# Designing a minibinder against a Lactobacillales nucleotidyltransferase family protein

The target is a nucleotidyltransferase family protein from Lactobacillales.

Target sequence: MDEEQLKTLLLANEPISRILTIIRDLKLSDAWLCAGTLRNFIWNYLSGKPAFDKETDIDVVFFDQTISYEKTLRIEKELQAAYPAYQWELKNQIYMHVHSPNTEPYHNSCDAIAKYPEKCTALAARINDKGKLELFLPYGLEDIVQFKVAPTPHFLADEERMRVYQQRLLKKHWQNKWPQLQFLKGD

Starting binder: MSVLKRFKESELGRKALEGYRAGDEDSKEVVVDFLRHPGEEFYSDPEDEAETARLVEAVRKNKPVDFD

Computed backbone of the complex, before any changes:
């Protein structure tokens, strides 16, 4: 699977295509579908399973200093009411560095995504201003296509972040869904 | 440092906890959401999970809580 093949698969999947259109129409600044929604889609597809799992969270991020946390929650509730088939999770990235140890405020959504715990989680997609599907793949597709789980450079650089990374993997139980996963130290 | 400590020290956390103590429902929702729903890409530190769970439960029940 390369980048062009992934774009084709995302656009051909009716739930994903609808979700991308909904996100575009929200008109939120620097908004992306990201993280587990795309990671799980890719791993399910490569495992011979239905690519879109209706039980997965729909991870949506944006970056806007003018939108409060409270307003973000209201928008999320409106999404849930309008599109109850999907488990929306909407996060304004200006607040989210607080979850990551020793992490400075992010500069934009892509900056935040590139600093997620695993390379396989650090990816995003959106419909851009030209109506085209755009991918953000700061670490490419090589690791995720090979079922490799490794920390991002941001997590690898700090011992406290690496403890969070390790505990996250213990809690996620990803091997129950994808037994072929290989967990790497990032070397 | 735990996510609970980082939240308490953040501008978002300070304002949300002040609003909760004053009875503001929007602030209550911020506290609960931030600590329960960190996003798929983030989650609470193991060190604070039990304390965070008890705190969130107390906030959901509108009980007085000491965040200091």
């Amino acid at each position: 699977m390369d980048e062009e093949q992934l774009k084709t698969l995302l656009l051909a999947n009716e739930p994903i295509s609808r979700i991308l259109t909904i996100i575009r129409d929200l008109k939120l600044s620097d908004a992306w579908l990201c993280a587990g929604t795309l990671r799980n889609f890719i791993w399910n597809y490569l495992s011979g399973k239905p690519a879109f799992d209706k039980e997965t969270d729909i991870d949506v991020v944006f970056f806007d200093q003018t939108i409060s946390y409270e307003k973000t929650l209201r928008i999320e509730k409106e999404l849930q009411a309008a599109y109850p088939a999907y488990q929306w999770e909407l996060k304004n990235q200006i607040y989210m560095h607080v979850h990551s140890p020793n992490t400075e405020p992010y500069h934009n959504s892509c900056d935040a995504i590139a600093k997620y715990p695993e390379k396989c989680t650090a990816l995003a997609a959106r419909i851009n201003d030209k109506g085209k599907l755009e991918l953000f793949l700061p670490y490419g597709l090589e690791d995720i296509v090979q079922f490799k789980v490794a920390p991002t450079p941001h997590f690898l650089a700090d011992e406290e972040r690496m403890r969070v990374y390790q505990q996250r993997l213990l809690k996620k139980h990803w091997q129950n869904k994808w037994p072929q996963l290989q967990f790497l130290k990032g070397d | 440092m735990s996510v609970l400590k980082r939240f308490k020290e953040s501008e978002l956390g300070r304002k949300a906890l002040e609003g909760y103590r004053a009875g503001d429902e929007d602030s209550k929702e911020v506290v609960v959401d931030f600590l329960r729903h960190p996003g798929e890409e983030f989650y609470s530190d193991p060190e604070d999970e039990a304390e965070t769970a008890r705190l969130v439960e107390a906030v959901r029940k509108n009980k007085p809580v000491d965040f200091d």

None of these binders has been made or tested, so every structure and binding effect here is a prediction.

## Helix 3 and the loop after it

Let's talk about the binder mutations F42P and Y43R. They are predicted to hurt binding. Phe42 gives up the target's His99, Ser100 and Tyr116, and the proline lands near target Asp59 and Lys91 as the binder shifts. Arg43 forms a salt bridge with target Asp57 but abandons Gln167, Arg168 and Lys171. Proline lacks a backbone NH and may distort the end of helix 3. The starting design remains the template, the best so far, on which each new mutant is built.

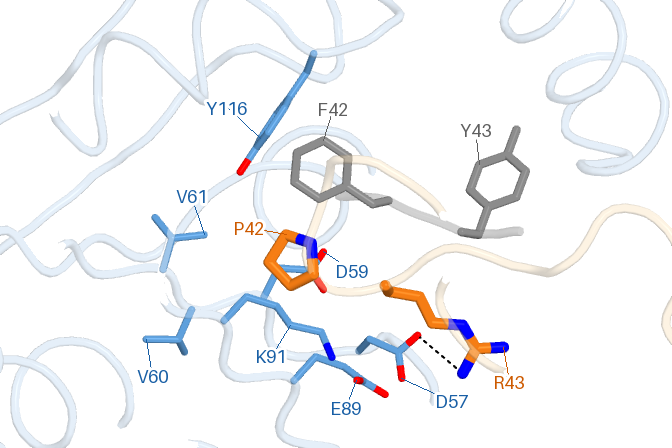
F42P and Y43R near target Asp57, Asp59 and Lys91, with the old binder overlaid on the new pose, old side chains gray, new ones orange and target residues blue. Only one of the repeated predictions is pictured each time, with dashes for its possible hydrogen bonds; a bond that most other predictions lack is treated as absent in the text.

What E29N and E40H do to predicted binding is leave it about as is. Glu29 loses its salt bridge to the target's Lys77, and Glu40 its bridges to Arg39 and Lys172. The replacements only graze the surface. Removing Glu40's negative charge from beside target Asp59 may offset the losses. The template stays.

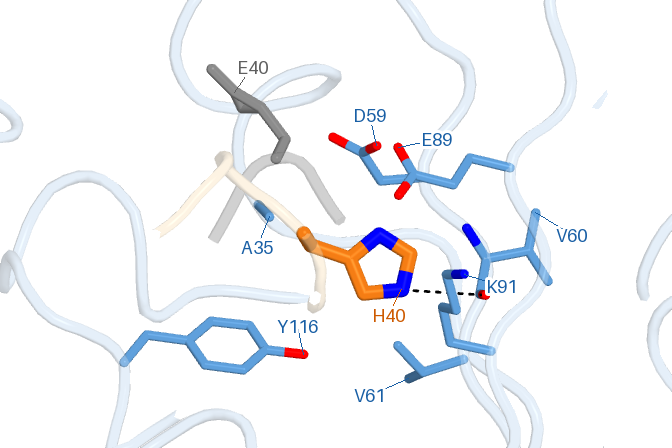
E40H with target Asp59, Glu89, Lys91 and Tyr116.

Relative to the template, L12H with E40Y seems to disfavor complex formation in the model. Leu12 lies against the target's Tyr69 and Tyr95, while the more polar histidine keeps only Tyr95. Tyr40 trades the glutamate's salt bridges for contact with target His99. The previous mutant tolerates losing Glu40, which casts some suspicion on position 12. Neither mutation is kept.

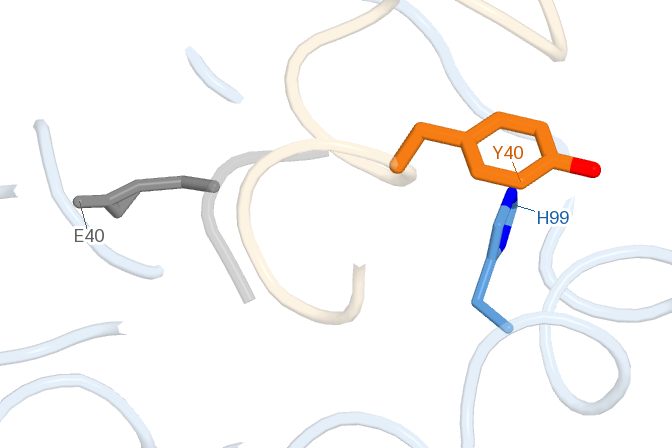
E40Y beside target His99, with the old binder overlaid on the new pose.

The modeled complex suggests that H37I with E41D tightens binding. His37's backbone hydrogen bond with target Lys91 disappears, and Ile37 finds no lasting partner. Glu41 sits near the target's Asp59, whereas in the repositioned binder Asp41 brushes Arg168 and Lys171, more natural company for an acid. Binder Ser44 also reaches target Arg163. Relief of charge repulsion is a plausible explanation, though the mutations aren't separated. This mutant becomes the template.

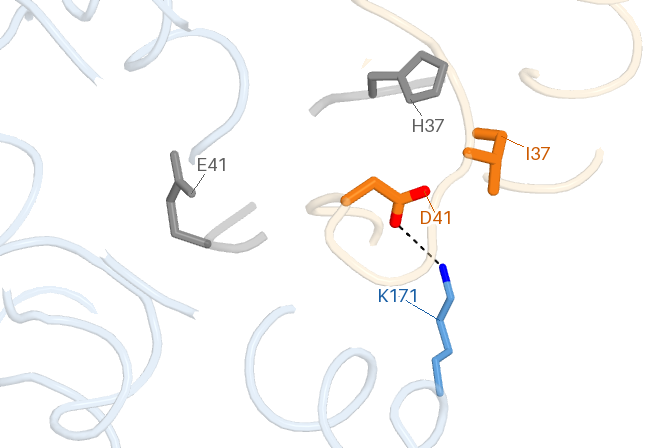
E41D and H37I with target Lys171, the old binder overlaid on the new pose.

## Around the target's Tyr69, Lys91 and His99

What R6S, D33I, I37D and G39Y produce is far weaker predicted binding. In the template, Arg6 hydrogen-bonds to the backbone of target Val98 and His99 and pairs with Glu160. Asp33 hydrogen-bonds to target Tyr69 and pairs with Lys91. Positions 37 and 39 have no regular partners. The mutant can't be placed reliably, so its contacts are unknown, but removing two polar anchors is a likely cause. It is dropped.

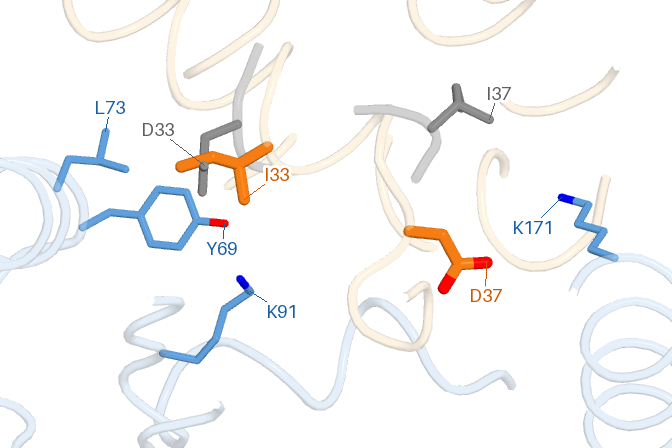
D33I and I37D with target Tyr69, Leu73, Lys91 and Lys171.

Let's talk about E9K, F34M, I37R and D41E. Together they are expected to hurt binding. Met34 keeps the target's Tyr69 and His99 but loses Phe34's contact with Val98. Arg37 pairs with target Glu76 at the price of sitting near positive Lys91. Glu41 moves to target Tyr116 and Pro117, and binder Glu40 approaches negative Asp59. Position 9 stays out of the interface. The like-charge pairings may outweigh the gains, and the template stands.

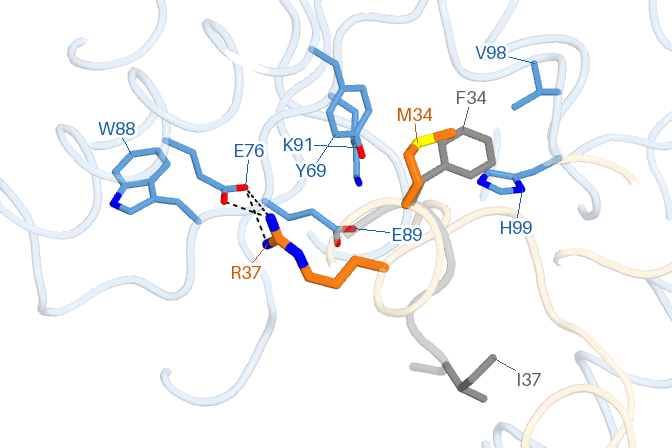
F34M and I37R with target Tyr69, Glu76, Lys91, Val98 and His99.

What F34Y and E40D do to computed binding is leave it essentially unchanged. Tyr34 retains the phenylalanine's contacts, adds the target's Met96 and hydrogen-bonds to the Tyr95 backbone. Asp40 just skims target Lys171, where Glu40 has no regular partner. Extra contacts don't automatically pay, perhaps because a hydroxyl must shed water to make them. Neither mutation goes forward.

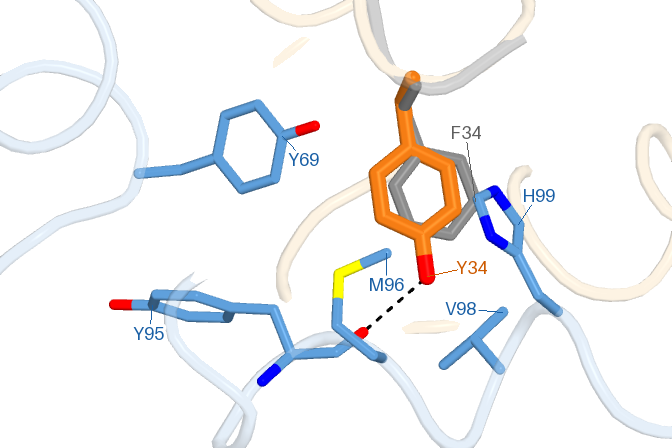
F34Y among target Tyr69, Tyr95, Met96, Val98 and His99.

Relative to the template, D33A with P46M is predicted to disfavor the complex. Alanine still touches the target's Leu73 but cannot reproduce Asp33's hydrogen bond to Tyr69 or salt bridge to Lys91. Position 46 is unengaged either way. The binder also moves, and its Arg6 parts from target Glu160. The carboxylate at 33 looks valuable, even with target Glu76 nearby, and the template keeps it.

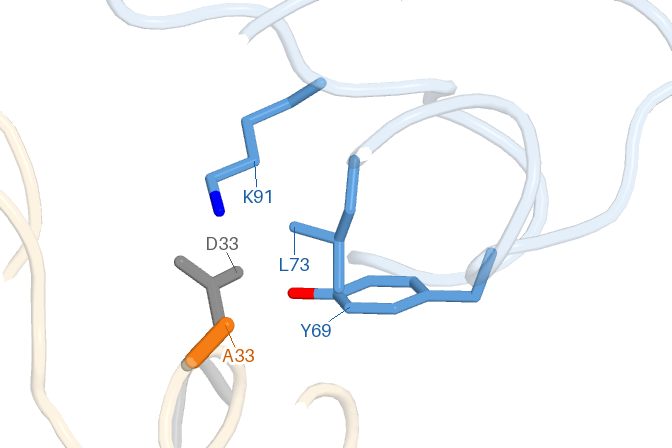
D33A with target Tyr69, Leu73 and Lys91.

## The N-terminal region and the central contacts

The modeled complex suggests that M1I with E40R loosens binding. Ile1 preserves Met1's backbone hydrogen bond to target Glu160. Arg40 gains a backbone hydrogen bond with target Lys172 but brings positive charge close to Lys91, which may be the trouble. The binder shifts, its Arg6 losing target Glu160 and its Ser44 losing Arg163. The mutant is set aside.

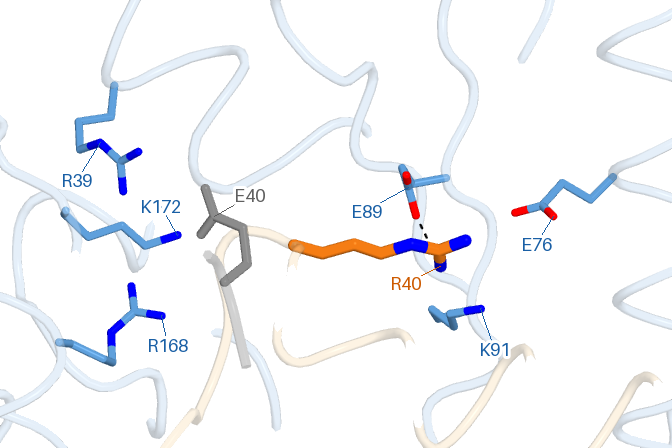
E40R with target Arg39, Lys91, Arg168 and Lys172.

What F34V and D41E produce is weaker predicted binding. Valine keeps the target's Tyr69 and the backbone hydrogen bond with His99, but no longer nestles against Val98 or His99. Its branched side chain is also a mediocre helix former. Glu41 returns to the neighborhood of target Asp59, restoring the earlier repulsion. Either mutation could be responsible, and neither is kept.

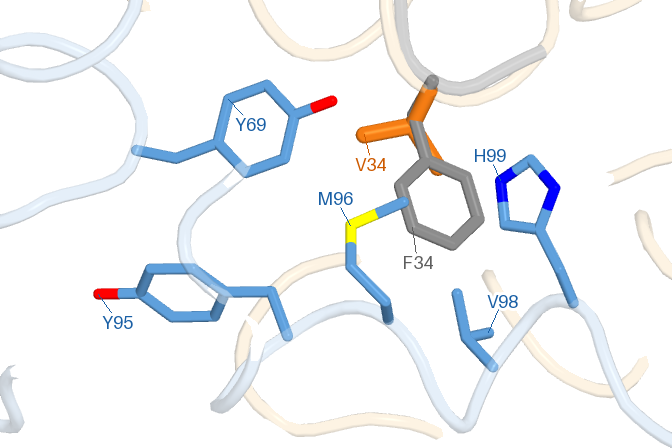
F34V with target Tyr69, Val98 and His99.

Let's talk about L12G and S44E. The prediction is that they hurt binding. Glycine has no side chain to cover the target's Tyr69 and Tyr95, and it can destabilize a helix. Glu44 loses the serine's contact with target Arg163, so an opposite charge alone doesn't secure a salt bridge. Both positions disengage, and the template is unchanged.

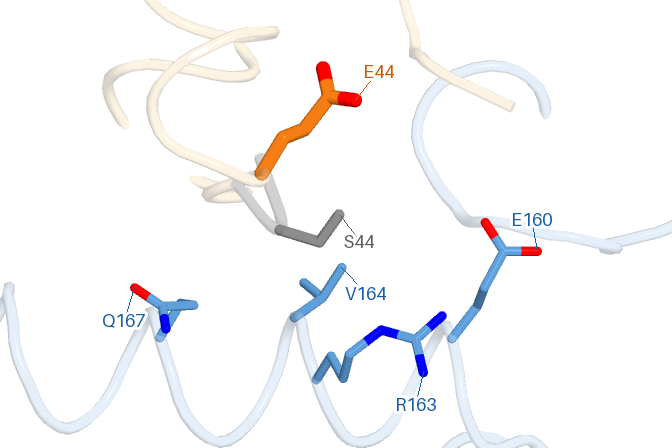
S44E with target Glu160, Arg163, Val164 and Gln167.

What F34H and Y43W do to predicted binding is weaken it sharply. His34 exchanges the target's Val98 for Tyr95 while keeping Tyr69 and His99. Trp43 only grazes target Val164, much as Tyr43 grazes Gln167. Elsewhere, binder Arg6, Ser10 and Ser44 lose target Glu160, Val98 and Arg163, respectively. The local changes don't explain so large a drop. This mutant is discarded.

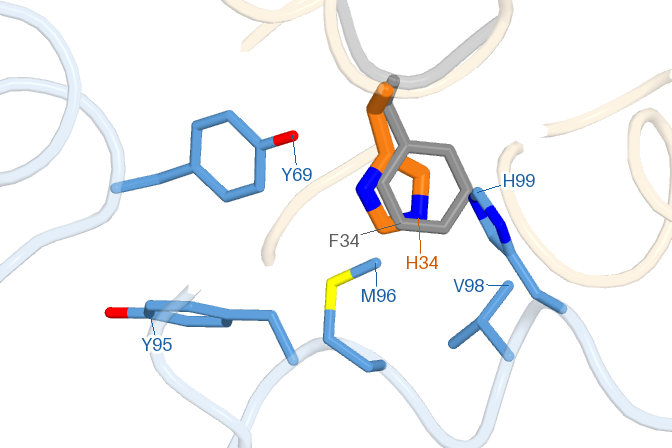
F34H with target Tyr69, Tyr95, Val98 and His99.

Relative to the template, R6Y with R36Y appears to disfavor the modeled complex. Tyr6 rests against the target's Val98 but replaces neither Arg6's hydrogen bonds to the backbone nor its salt bridge to Glu160. Tyr36 leaves the interface, giving up Arg36's bridge to target Glu89. Both sites seem to suit a long, positive side chain better than a ring, and both arginines stay.

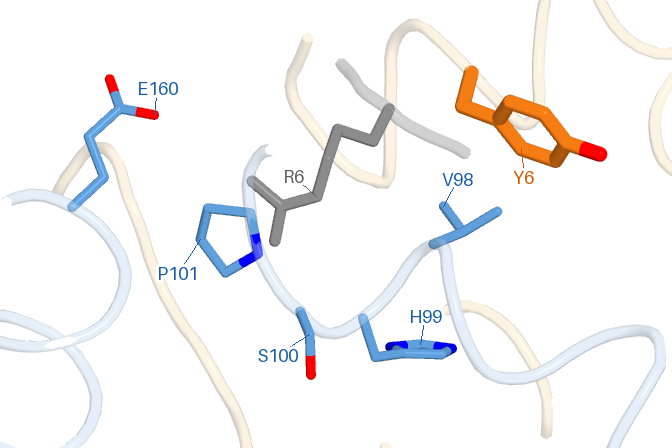
R6Y with target Val98, His99, Pro101 and Glu160.

The modeled complex suggests that F42T with Y43R loosens binding. Phe42 spans the target's His99, Ser100, Pro117 and Val164, while threonine manages only a backbone hydrogen bond with Arg168. Arg43 swings over to target His99 and Tyr116 as the binder moves. Losing the ring's broad surface probably costs something, but both Phe42 replacements come with Y43R, so the blame can't be divided. The template holds.

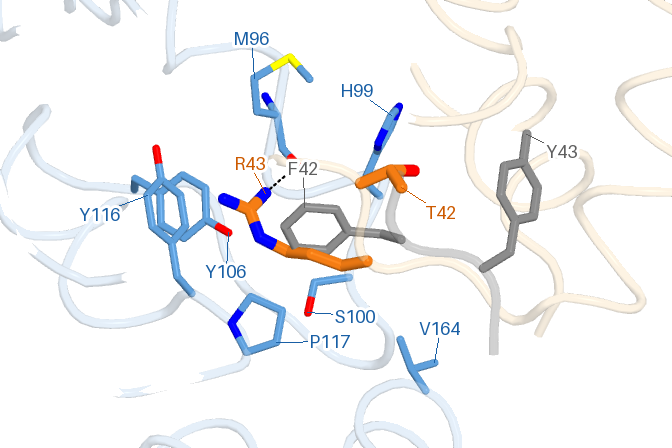
Y43R and F42T with target His99, Tyr116, Pro117 and Val164, the old binder overlaid on the new pose.

What S10V and E40D produce is weaker computed binding. Val10 touches the target's Val98 just as serine does, and Asp40 only brushes Arg168 and Lys172. The binder resettles, however, breaking the salt bridges from its Arg6 to target Glu160 and its Asp26 to target Arg74. E40D appears in an earlier neutral mutant, so the bulkier valine may be the cause. Both are left behind.

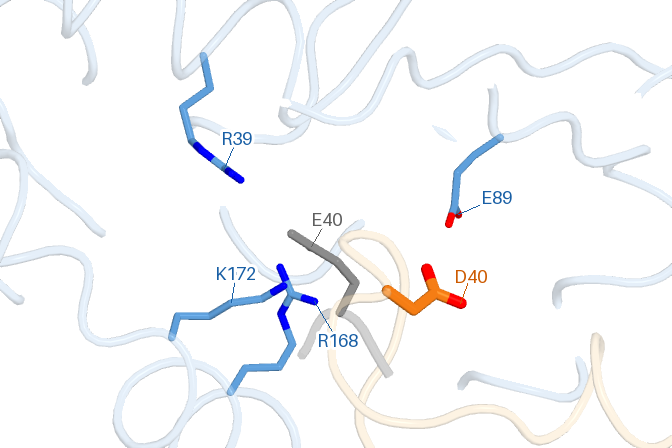
E40D with target Arg39, Glu89, Arg168 and Lys172.

## The His99 patch and the binder's C-terminal region

Let's talk about F34S, P38I, Y43V and S44A. They are predicted to help binding. Ser34 gives up the ring's contacts with target Tyr69 and Val98 but hydrogen-bonds to His99. Ile38 leans on that histidine, which Pro38 doesn't reach in the template, and binder Ile37 now meets target Lys91, Met96 and His99. Val43 remains peripheral, while Ala44 adds target Val164 to its Arg163 contact.

The small serine may make room for the isoleucines, and removing proline may steady the helix. No single mutation can take the credit, and all four enter the template.

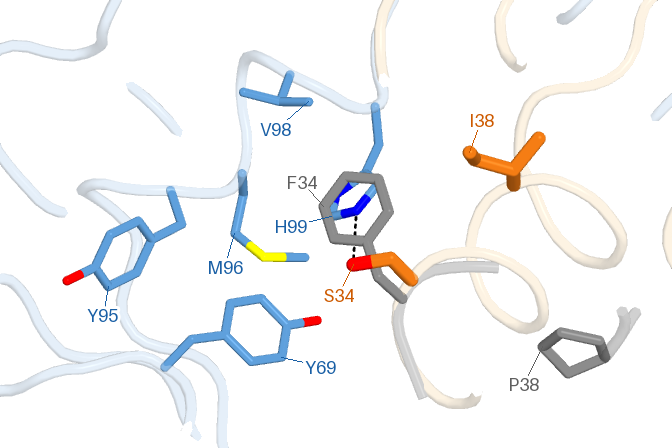
F34S and P38I with target Tyr69, Met96, Val98 and His99.

What V30I and S34F do to expected binding is weaken it. Ile30 touches the same target residues as valine, Tyr69 and Glu70. The restored Phe34 reaches target Tyr69, Met96 and Val98, but the hydrogen bond to His99 goes, as does binder Ile37's contact with that histidine. This fits the idea that a small residue suits position 34 in this template, although V30I could contribute. Val30 and Ser34 stay.

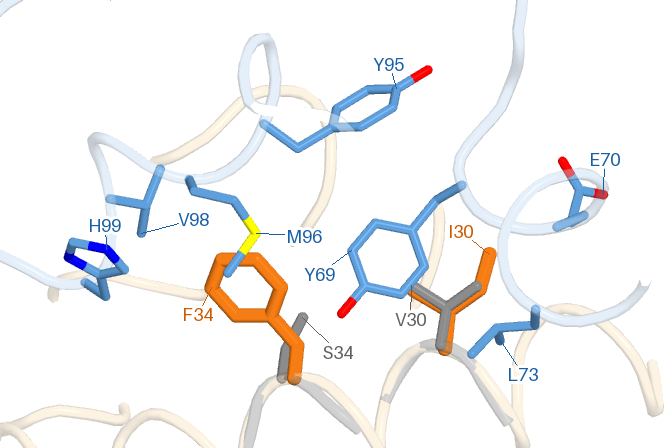
S34F and V30I with target Tyr69, Glu70, Met96, Val98 and His99.

Relative to the template, T52A with D68N seems to favor complex formation in the model. Neither position engages the target before or after. Binder Val3 gains target His99, and binder Pro46 loses target Gln167. The contacts don't explain the gain, though alanine's preference for helices could stabilize helix 4. Both mutations are carried forward.

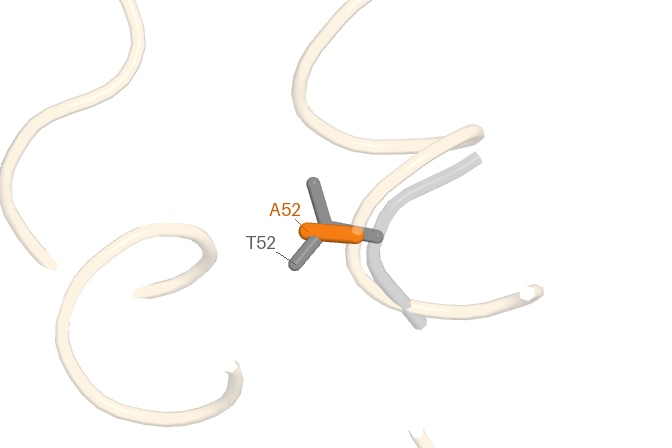
T52A, with no target residue close enough to be drawn.

## What the target wants from a binder

That last mutant is the best overall, with a confidently modeled interface and far better predicted binding than the start. It carries F34S, H37I, P38I, E41D, Y43V, S44A, T52A and D68N.

Final binder: MSVLKRFKESELGRKALEGYRAGDEDSKEVVVDSLRIIGEDFVADPEDEAEAARLVEAVRKNKPVDFN

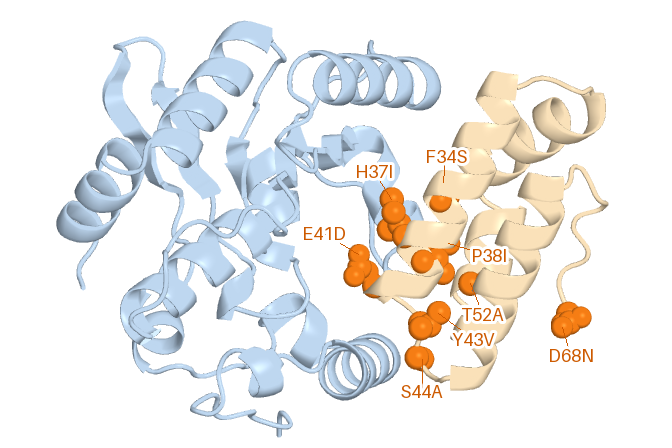
The whole final complex, with the target pale blue, the binder pale orange and side chains that differ from the start as orange spheres.

The predictions favor surrounding the target's His99 with nonpolar side chains, here Val3, Ile37, Ile38 and Phe42, alongside a small hydrogen-bonding residue, Ser34. Next door, binder Leu12 and Val30 cover target Tyr69, and Ser10 fits against target Val98.

They also favor matched charges around this patch. Binder Arg6 pairs with target Glu160, Asp26 with Arg74, Asp33 with Lys91, and Arg36 with Glu89. A short acid at binder position 41 meets the target's Arg168 and Lys172. Binder Glu29 and Glu49 reach target Lys77 and Lys171, though Glu29 appears dispensable.

The predictions argue against stripping the charges from binder positions 6 and 33, replacing Leu12 with glycine or histidine, or swapping out Phe42 while putting arginine at 43. They also discourage lengthening Asp41 to glutamate and adding arginine at 37 or 40, near the target's Lys91. Every mutant changes several residues at once, so these preferences are best read as combinations.